A minibinder against a Bacillota chemotaxis signal transduction protein

The starting design was a 71-residue minibinder that laid its beta sheet against a chemotaxis signal transduction protein from Bacillota. All structures and binding effects here were predicted from computer models, not measured.

Target sequence: MRRGTAAEQKVVVFAIGGQEYALPIAGVREIITWTAPTPVPDSPPYVEGVISVRGEVLPVMDLGRRFGLTSRREAEQRRIIILELAGKSAGLIVDDVVAVEDVVEGKLAPPSPLVANLGGMHEAVVEGILQLGEGRLVVVLSADRLLETALQ

Starting binder sequence: MDELDEIVEEVLRNRNGDESELTLTLNGEEKTVRVYRDPKTDYPSVYFEFDGHIYFVTDDEVIGIPARERQ

In silico complex, binder last:
Amino acid sequence: MRRGTAAEQKVVVFAIGGQEYALPIAGVREIITWTAPTPVPDSPPYVEGVISVRGEVLPVMDLGRRFGLTSRREAEQRRIIILELAGKSAGLIVDDVVAVEDVVEGKLAPPSPLVANLGGMHEAVVEGILQLGEGRLVVVLSADRLLETALQ
Amino acid sequence: MDELDEIVEEVLRNRNGDESELTLTLNGEEKTVRVYRDPKTDYPSVYFEFDGHIYFVTDDEVIGIPARERQ
């Protein structure tokens, strides 16, 4: 069953701790080189602080810490994916941005119960599971839900 | 001047426009570069596809990421 436009969609595939995840390209405002966040008191443990991007101050979340993964990169070698949706913005620190891939309509499946049992935090921000070429499966995250948790 | 550098300059010159494609003359050839814009943000989100990569463009840097198309 089809909802709205069946236009070609793209995902941004990124890595954390040797595992790959994806975000729909809608909502990705930009991708920048890592810059040191300024810590903010009383923030959630996975919020590293704030950064300034062209005069805009926005919070930055460490997705590896959020998911309980150990980064395989030095801080200065990592990237920040800046999300913006509905006037809200935040940065996500990831180990690397691997590729932008086309998504064939109908290949995004809802999260299975098995995915829901791998860790509590993933269900809150997981959009679904995507099958990419050669049988690869990647977890697709929800930009909207990530922004909600970064802005609490 | 590198072709990528010329495209980046043209994209930055037109970052507040509304075109989905830019036509440039590069090394004597016309080339059309597809530009993606999200008009619903306070910061125009501009990226383009060139030579098998998606380039995200800011005033400070350009980051290219391989683009993969499926048949």
């Amino acid at each position: 069953m089809r909802r709205g436009t069946a236009a070609e969609q793209k995902v941004v595939v990124f890595a954390i701790g040797g595992q790959e995840y994806a975000l729909p390209i809608a909502g990705v405002r930009e991708i920048i080189t890592w810059t040191a966040p300024t810590p903010v008191p009383d923030s959630p443990p996975y919020v590293e602080g704030v950064i300034s991007v062209r005069g805009e101050v926005l919070p930055v979340m460490d997705l590896g810490r959020r998911f309980g993964l150990t980064s395989r990169r030095e801080a200065e070698q990592r990237r920040i994916i800046i999300l913006e949706l509905a006037g809200k913005s935040a940065g996500l620190i990831v180990d690397d941005v691997v590729a932008v891939e086309d998504v064939v309509e109908g290949k995004l499946a809802p999260p299975s119960p098995l995915v829901a049992n791998l860790g509590g935090m993933h269900e809150a921000v997981v959009e679904g599971i995507l099958q990419l070429g050669e049988g690869r499966l990647v977890v697709v995250l929800s930009a909207d839900r990530l922004l909600e948790t970064a802005l609490q | 001047m590198d072709e990528l550098d010329e495209i980046v300059e043209e994209v930055l010159r037109n970052r507040n426009g509304d075109e989905s494609e830019l036509t440039l003359t590069l090394n004597g050839e016309e080339k059309t570069v597809r530009v993606y814009r999200d008009p619903k943000t306070d910061y125009p989100s501009v990226y383009f596809e060139f030579d098998g990569h998606i380039y995200f463009v800011t005033d400070d840097e350009v980051i290219g990421i391989p683009a993969r198309e499926r048949q």

The binder's fifth strand paired with the target through backbone hydrogen bonds, from Pro66 and Arg68 to target Val100 and Asp102. Binder Tyr47, Ile54, Phe56, Ile63 and Ile65 covered a hydrophobic patch that included target Ile25, Ile31 and Val100. Binder Glu61 reached target Thr33, and the loop holding Thr41, Asp42 and Tyr43 lay by target Arg29, Arg54 and Glu84.

The first variant changed binder Asp42 to Ser, and against the starting design its predicted binding was far stronger. The aspartate had made a backbone hydrogen bond to target Glu84 while holding a negative charge close to that glutamate. Serine kept the backbone bond and added a side-chain hydrogen bond, and binder Thr41 gained contact with target Arg29. Exchanging a repulsion for a hydrogen bond probably explained the gain. This variant became the current lead.

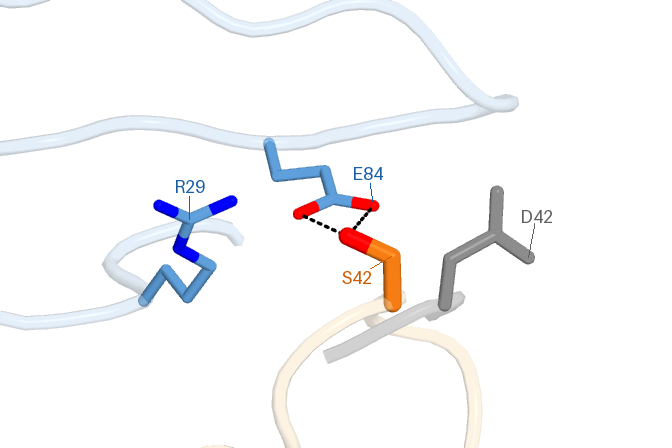
Binder Asp42 to Ser near target Arg29 and Glu84, with the old side chain in gray, the new one in orange and target residues in blue. Dashes in these pictures mark polar contacts in a single prediction; the text follows the consensus of the predictions, so the two can differ.

Computationally, the binder carrying Tyr47 to Phe bound less well than the current lead. Either ring, on the third strand, rested against target Ile25, while farther away binder Arg68 lost its backbone hydrogen bond to target Asp102. The local contacts did not reveal why removing the hydroxyl mattered.

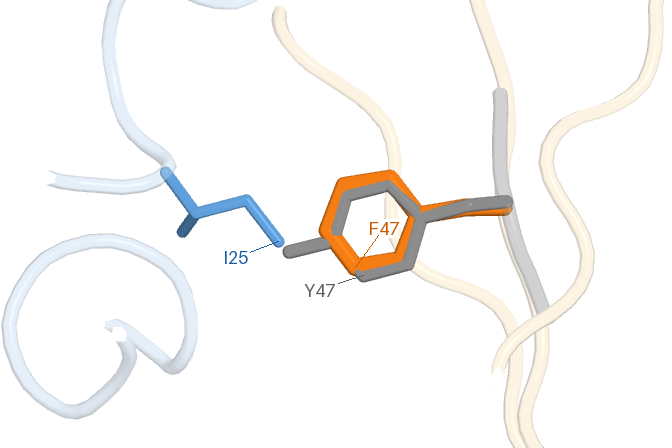
Binder Tyr47 to Phe beside target Ile25.

The variant combining Asp38 to Asn with Ile65 to Val was modelled as a stronger binder than the current lead. Loop residue Asp38 had only grazed target Gly27, whereas asparagine hydrogen-bonded to the backbone of target Ala26. The smaller valine kept the isoleucine's contacts with target Val97, Ala99 and Val100. An amide can donate a hydrogen bond where a carboxylate cannot, which may have helped, but neither mutation was tested alone. Both were carried forward.

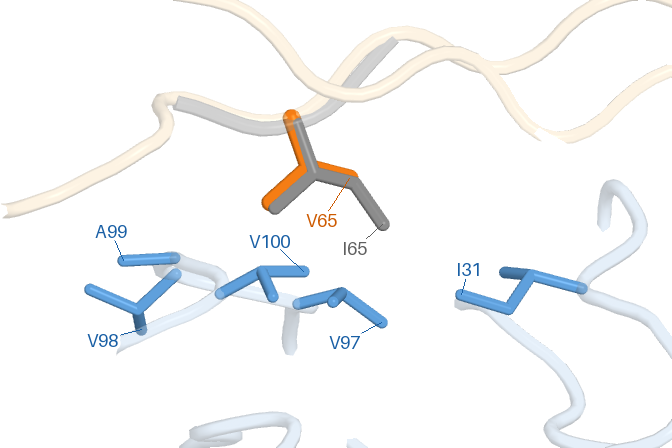
Binder Ile65 to Val among target Ile31, Val97, Val98, Ala99 and Val100.

Set against the current lead, Phe56 to Trp with Glu61 to Trp gave far weaker predicted binding. On the fourth strand, Trp56 kept the phenylalanine's contacts with target Ile25, Ile31 and Val100 and also reached Val12, Val28 and Glu30. Trp61 lay against target Ile32, Thr33 and Val53 but lacked the glutamate's hydrogen bonds to Thr33. The wider contact apparently could not offset lost polar bonds, crowding, or both.

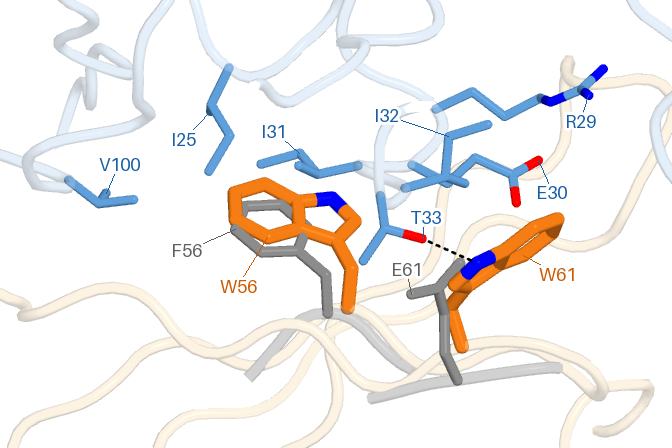
Binder Phe56 to Trp and Glu61 to Trp, with target residues including Ile25, Ile31, Ile32, Thr33 and Val100.

In the calculations, the binder carrying Glu49 to Tyr and Pro66 to Asp compared very unfavorably with the current lead. On the third strand, Tyr49 turned a marginal contact with target Lys10 into packing and a hydrogen bond, although binder Tyr36 lost its own contact with that lysine. Asp66 retained the backbone pairing with target Val100. These contacts hardly explained so large a drop, which might have reflected losing proline's rigidity or a negative charge near the lysine.

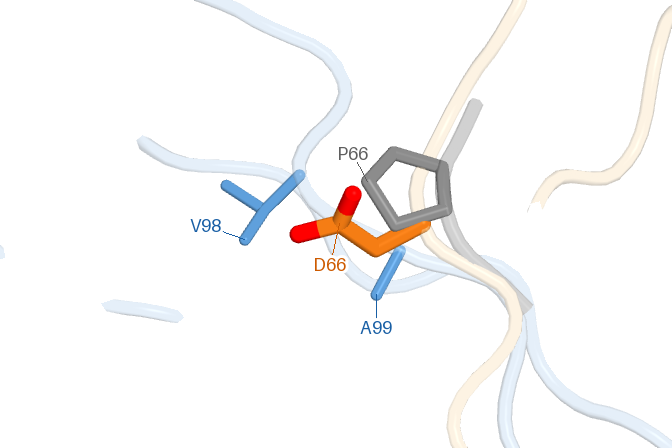
Binder Pro66 to Asp near target Val98 and Ala99.

The Arg68 to Lys variant, modelled with the target, seemed no different in binding from the current lead, which stayed in place. Lysine preserved the packing against target Ala99 and Glu101 and the backbone bonds to Val100 and Asp102, although its charge lay near target Arg136. One long, positive side chain could apparently stand in for another.

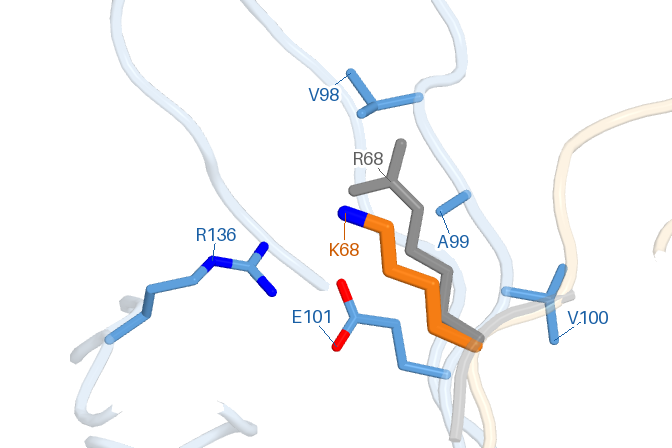
Binder Arg68 to Lys with target Ala99, Val100, Glu101 and Arg136.

Relative to the current lead, Arg34 to His with Asn38 to Trp was predicted to weaken binding. On the second strand, histidine gave up the arginine's salt bridge to target Glu8. Tryptophan spread across target Ala26 through Arg29 and Glu84, but lost the asparagine's bond to the Ala26 backbone, and binder Ser42 lost a hydrogen bond to target Arg29. Both mutations removed polar interactions, so either could have been responsible.

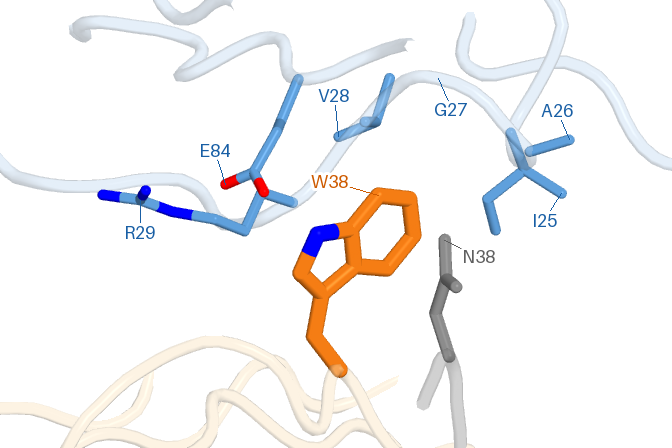
Binder Asn38 to Trp beside target Ile25 through Arg29 and Glu84.

Computationally, the binder carrying Thr25 to Glu bound comparably to the current lead, and the mutation was not kept. Neither residue at this first-strand position made lasting contact with the target, which probably explained why the added charge mattered so little.

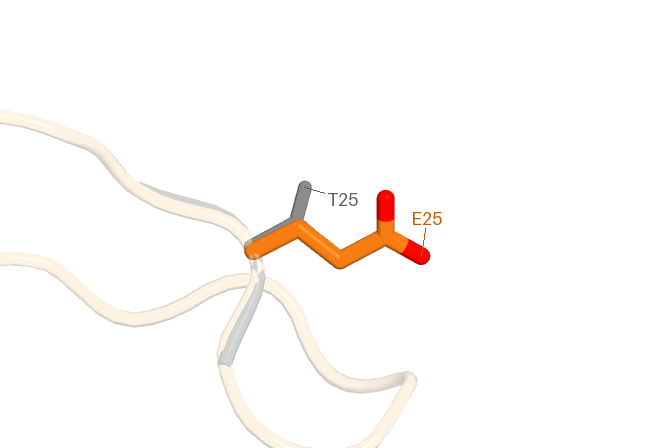
Binder Thr25 to Glu, with no target residue near enough to be drawn.

Modelled in the complex, the Arg37 to Tyr variant appeared to be a weaker binder than the current lead. This second-strand position had no stable target contact before or after, but its neighbor Tyr36 came away from target Lys10. The effect may therefore have been indirect, through the seating of the strand.

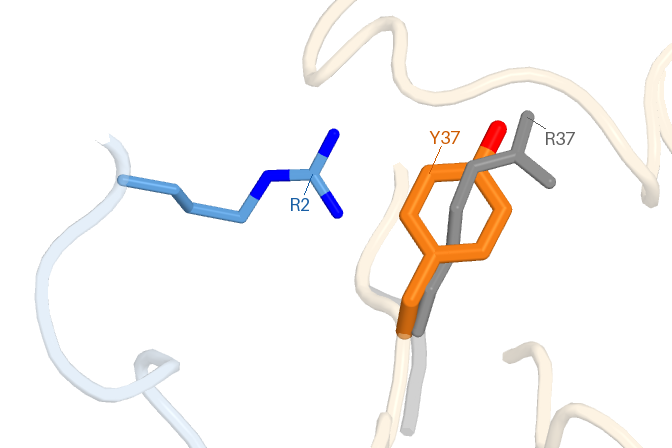
Binder Arg37 to Tyr with target Arg2.

Against the current lead, Arg68 to Asn gave weaker predicted binding. Asparagine maintained the backbone pairing and even hydrogen-bonded to target Glu101, but it no longer touched target Ala99. Since lysine had kept that contact and was tolerated, the position seemed to prefer length, positive charge, or both.

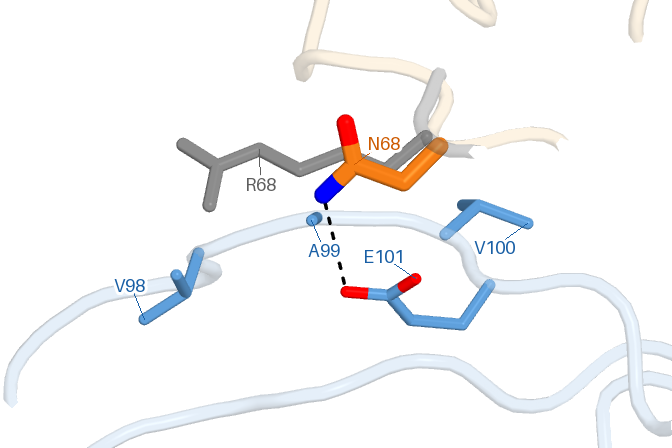
Binder Arg68 to Asn along target Val98 through Glu101.

The binder carrying Tyr43 to Trp and Arg70 to Lys was computed to bind less favorably than the current lead. Trp43 leaned on target Arg54 as the tyrosine had, but binder Asp60 lost its salt bridge to that arginine. Near the binder's end, Lys70 settled against target Val104, where arginine had only brushed Asp102 and Val104. The broken salt bridge was a plausible cause, though it could not be assigned to either mutation.

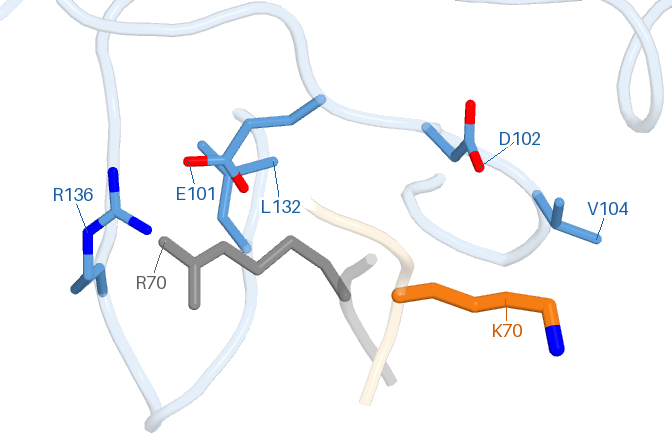
Binder Arg70 to Lys near target Glu101, Asp102, Val104, Leu132 and Arg136.

The Glu61 to Ile variant emerged from modelling as a far weaker binder than the current lead. Isoleucine still touched target Ile32 but could not reproduce the hydrogen bonds to the side chain and backbone of target Thr33. The salt bridge from binder Asp60 to target Arg54 also disappeared. This single mutation suggested that the glutamate was a polar anchor, consistent with the earlier variant containing Trp61.

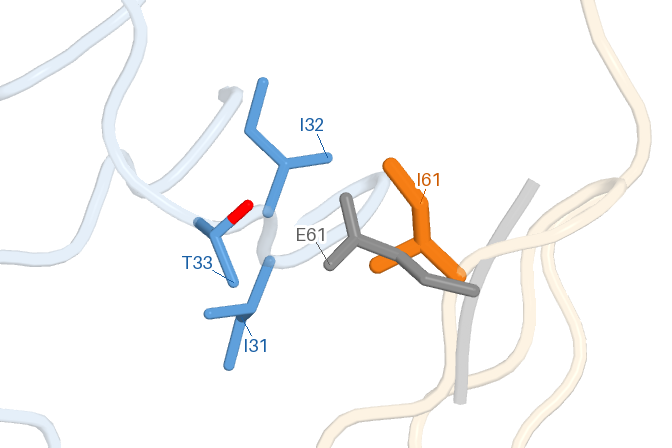
Binder Glu61 to Ile beside target Ile31, Ile32 and Thr33.

Compared with the current lead, Arg34 to Ala with Arg37 to Leu lowered predicted binding. Alanine removed the salt bridge to target Glu8, while position 37 again had no lasting partner. Every variant replacing Arg34 had lost that bridge and fared worse, but replacing Arg37 alone had also been costly, so the bridge's share remained uncertain.

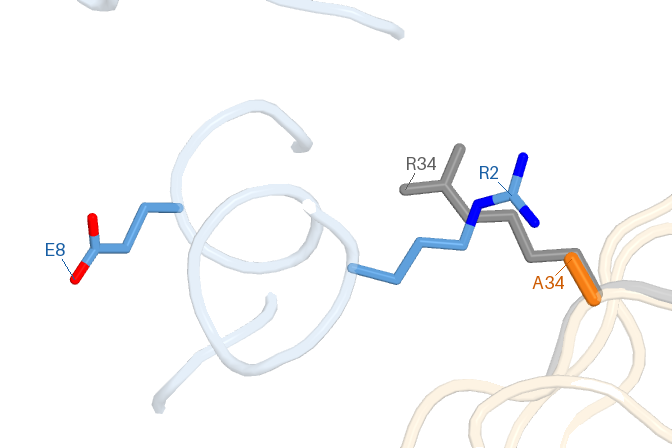
Binder Arg34 to Ala with target Arg2 and Glu8.

Computationally, the binder carrying Tyr36 to Ser and Phe56 to Gly bound far less well than the current lead, and it could not be placed reliably on the target. Tyr36 had rested on target Lys10, and Phe56 on target Ile25, Ile31 and Val100. No new contacts could be read, but removing both rings probably hollowed out the interface, and glycine may also have destabilized the sheet.

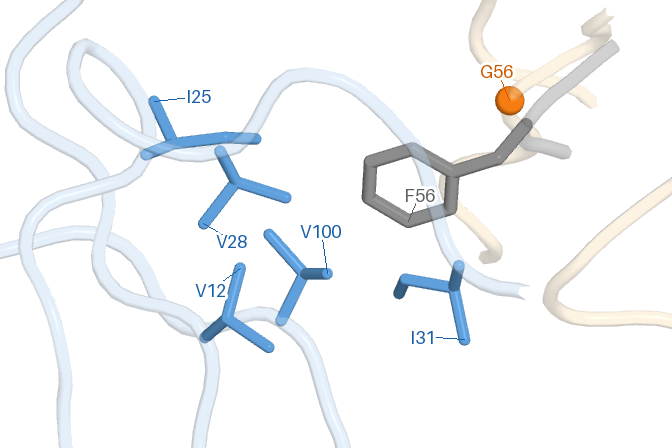
Binder Phe56 to Gly, laid onto the earlier design's pose, among target Val12, Ile25, Val28, Ile31 and Val100.

The variant with Tyr43 to Arg and Tyr47 to Phe, once modelled, looked like a weaker binder than the current lead. Arg43 formed a salt bridge with target Glu56, but gave up the tyrosine's packing on target Arg54 and brought positive charge close to both Arg54 and Arg29. Binder Ser42 lost its hydrogen bond to Arg29. Phe47 still touched target Ile25, yet it had been unfavorable alone, so repulsion was only a possible contributor.

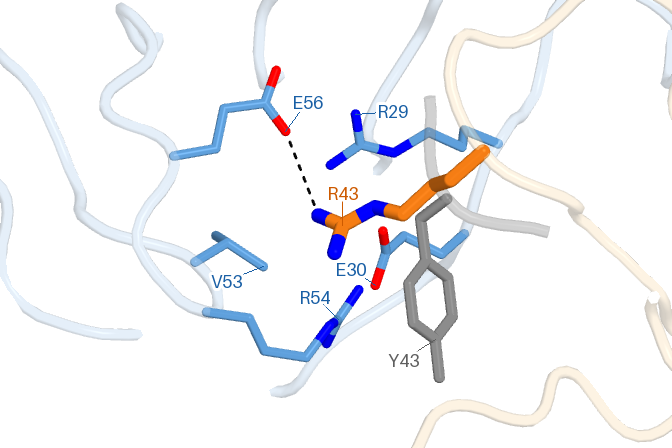
Binder Tyr43 to Arg with target residues including Arg29, Arg54 and Glu56.

Against the current lead, Thr41 to Glu with Ala67 to Leu gave stronger predicted binding. On the fifth strand, leucine packed against target Val100, which alanine had scarcely reached. Glu41 exchanged the threonine's packing on target Arg29 and Glu84 for a backbone hydrogen bond to Glu84. Binder Asn38 also shifted its hydrogen bonding from the backbone of target Ala26 to that of Ile25 and Val28. Better hydrophobic coverage, a reseated loop, or both may have helped, and both mutations were kept.

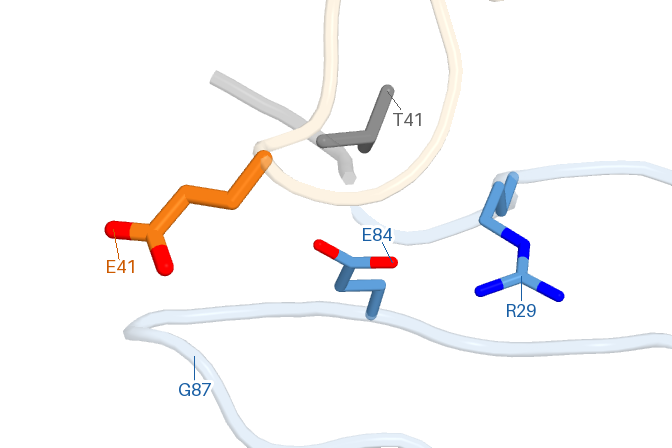
Binder Thr41 to Glu near target Arg29, Glu84 and Gly87.

That variant was the best overall, with a confidently modelled interface and far stronger predicted binding than the start. It carried Asp38 to Asn, Thr41 to Glu, Asp42 to Ser, Ile65 to Val and Ala67 to Leu.

Final binder sequence: MDELDEIVEEVLRNRNGDESELTLTLNGEEKTVRVYRNPKESYPSVYFEFDGHIYFVTDDEVIGVPLRERQ

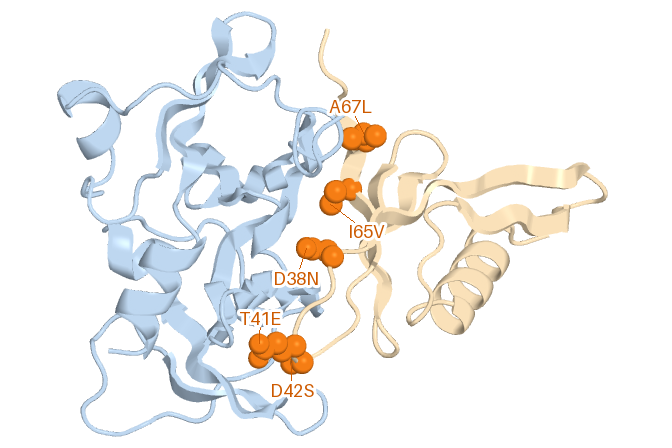
The whole final complex, with the target in pale blue, the binder in pale orange and side chains that differ from the start as orange spheres.

Taken together, the predictions favored a binder that paired its backbone with target Val100 and Asp102 and covered the patch around target Ile25, Ile31 and Val100 with Tyr47, Phe56 and aliphatic side chains at positions 54, 63, 65 and 67. Around this core, single mutations gave the clearest preferences: a small, neutral hydrogen-bond donor at binder position 42 facing target Glu84, glutamate at 61 facing target Thr33, a long, positive residue at 68, and tyrosine over phenylalanine at 47. Less direct evidence supported binder Asn38 against the target backbone, Tyr36 on target Lys10, Arg34 by target Glu8, and Tyr43 and Asp60 by target Arg54.

The predictions argued against aspartate at binder position 42, against replacing Arg37 with tyrosine despite its lack of contacts and, more tentatively, against positive charge at 43 or stripping away the rings at 36 and 56. They also disfavored variants that traded hydrogen bonds at 38 or 61 for hydrophobic bulk, even when the larger side chain touched more of the target.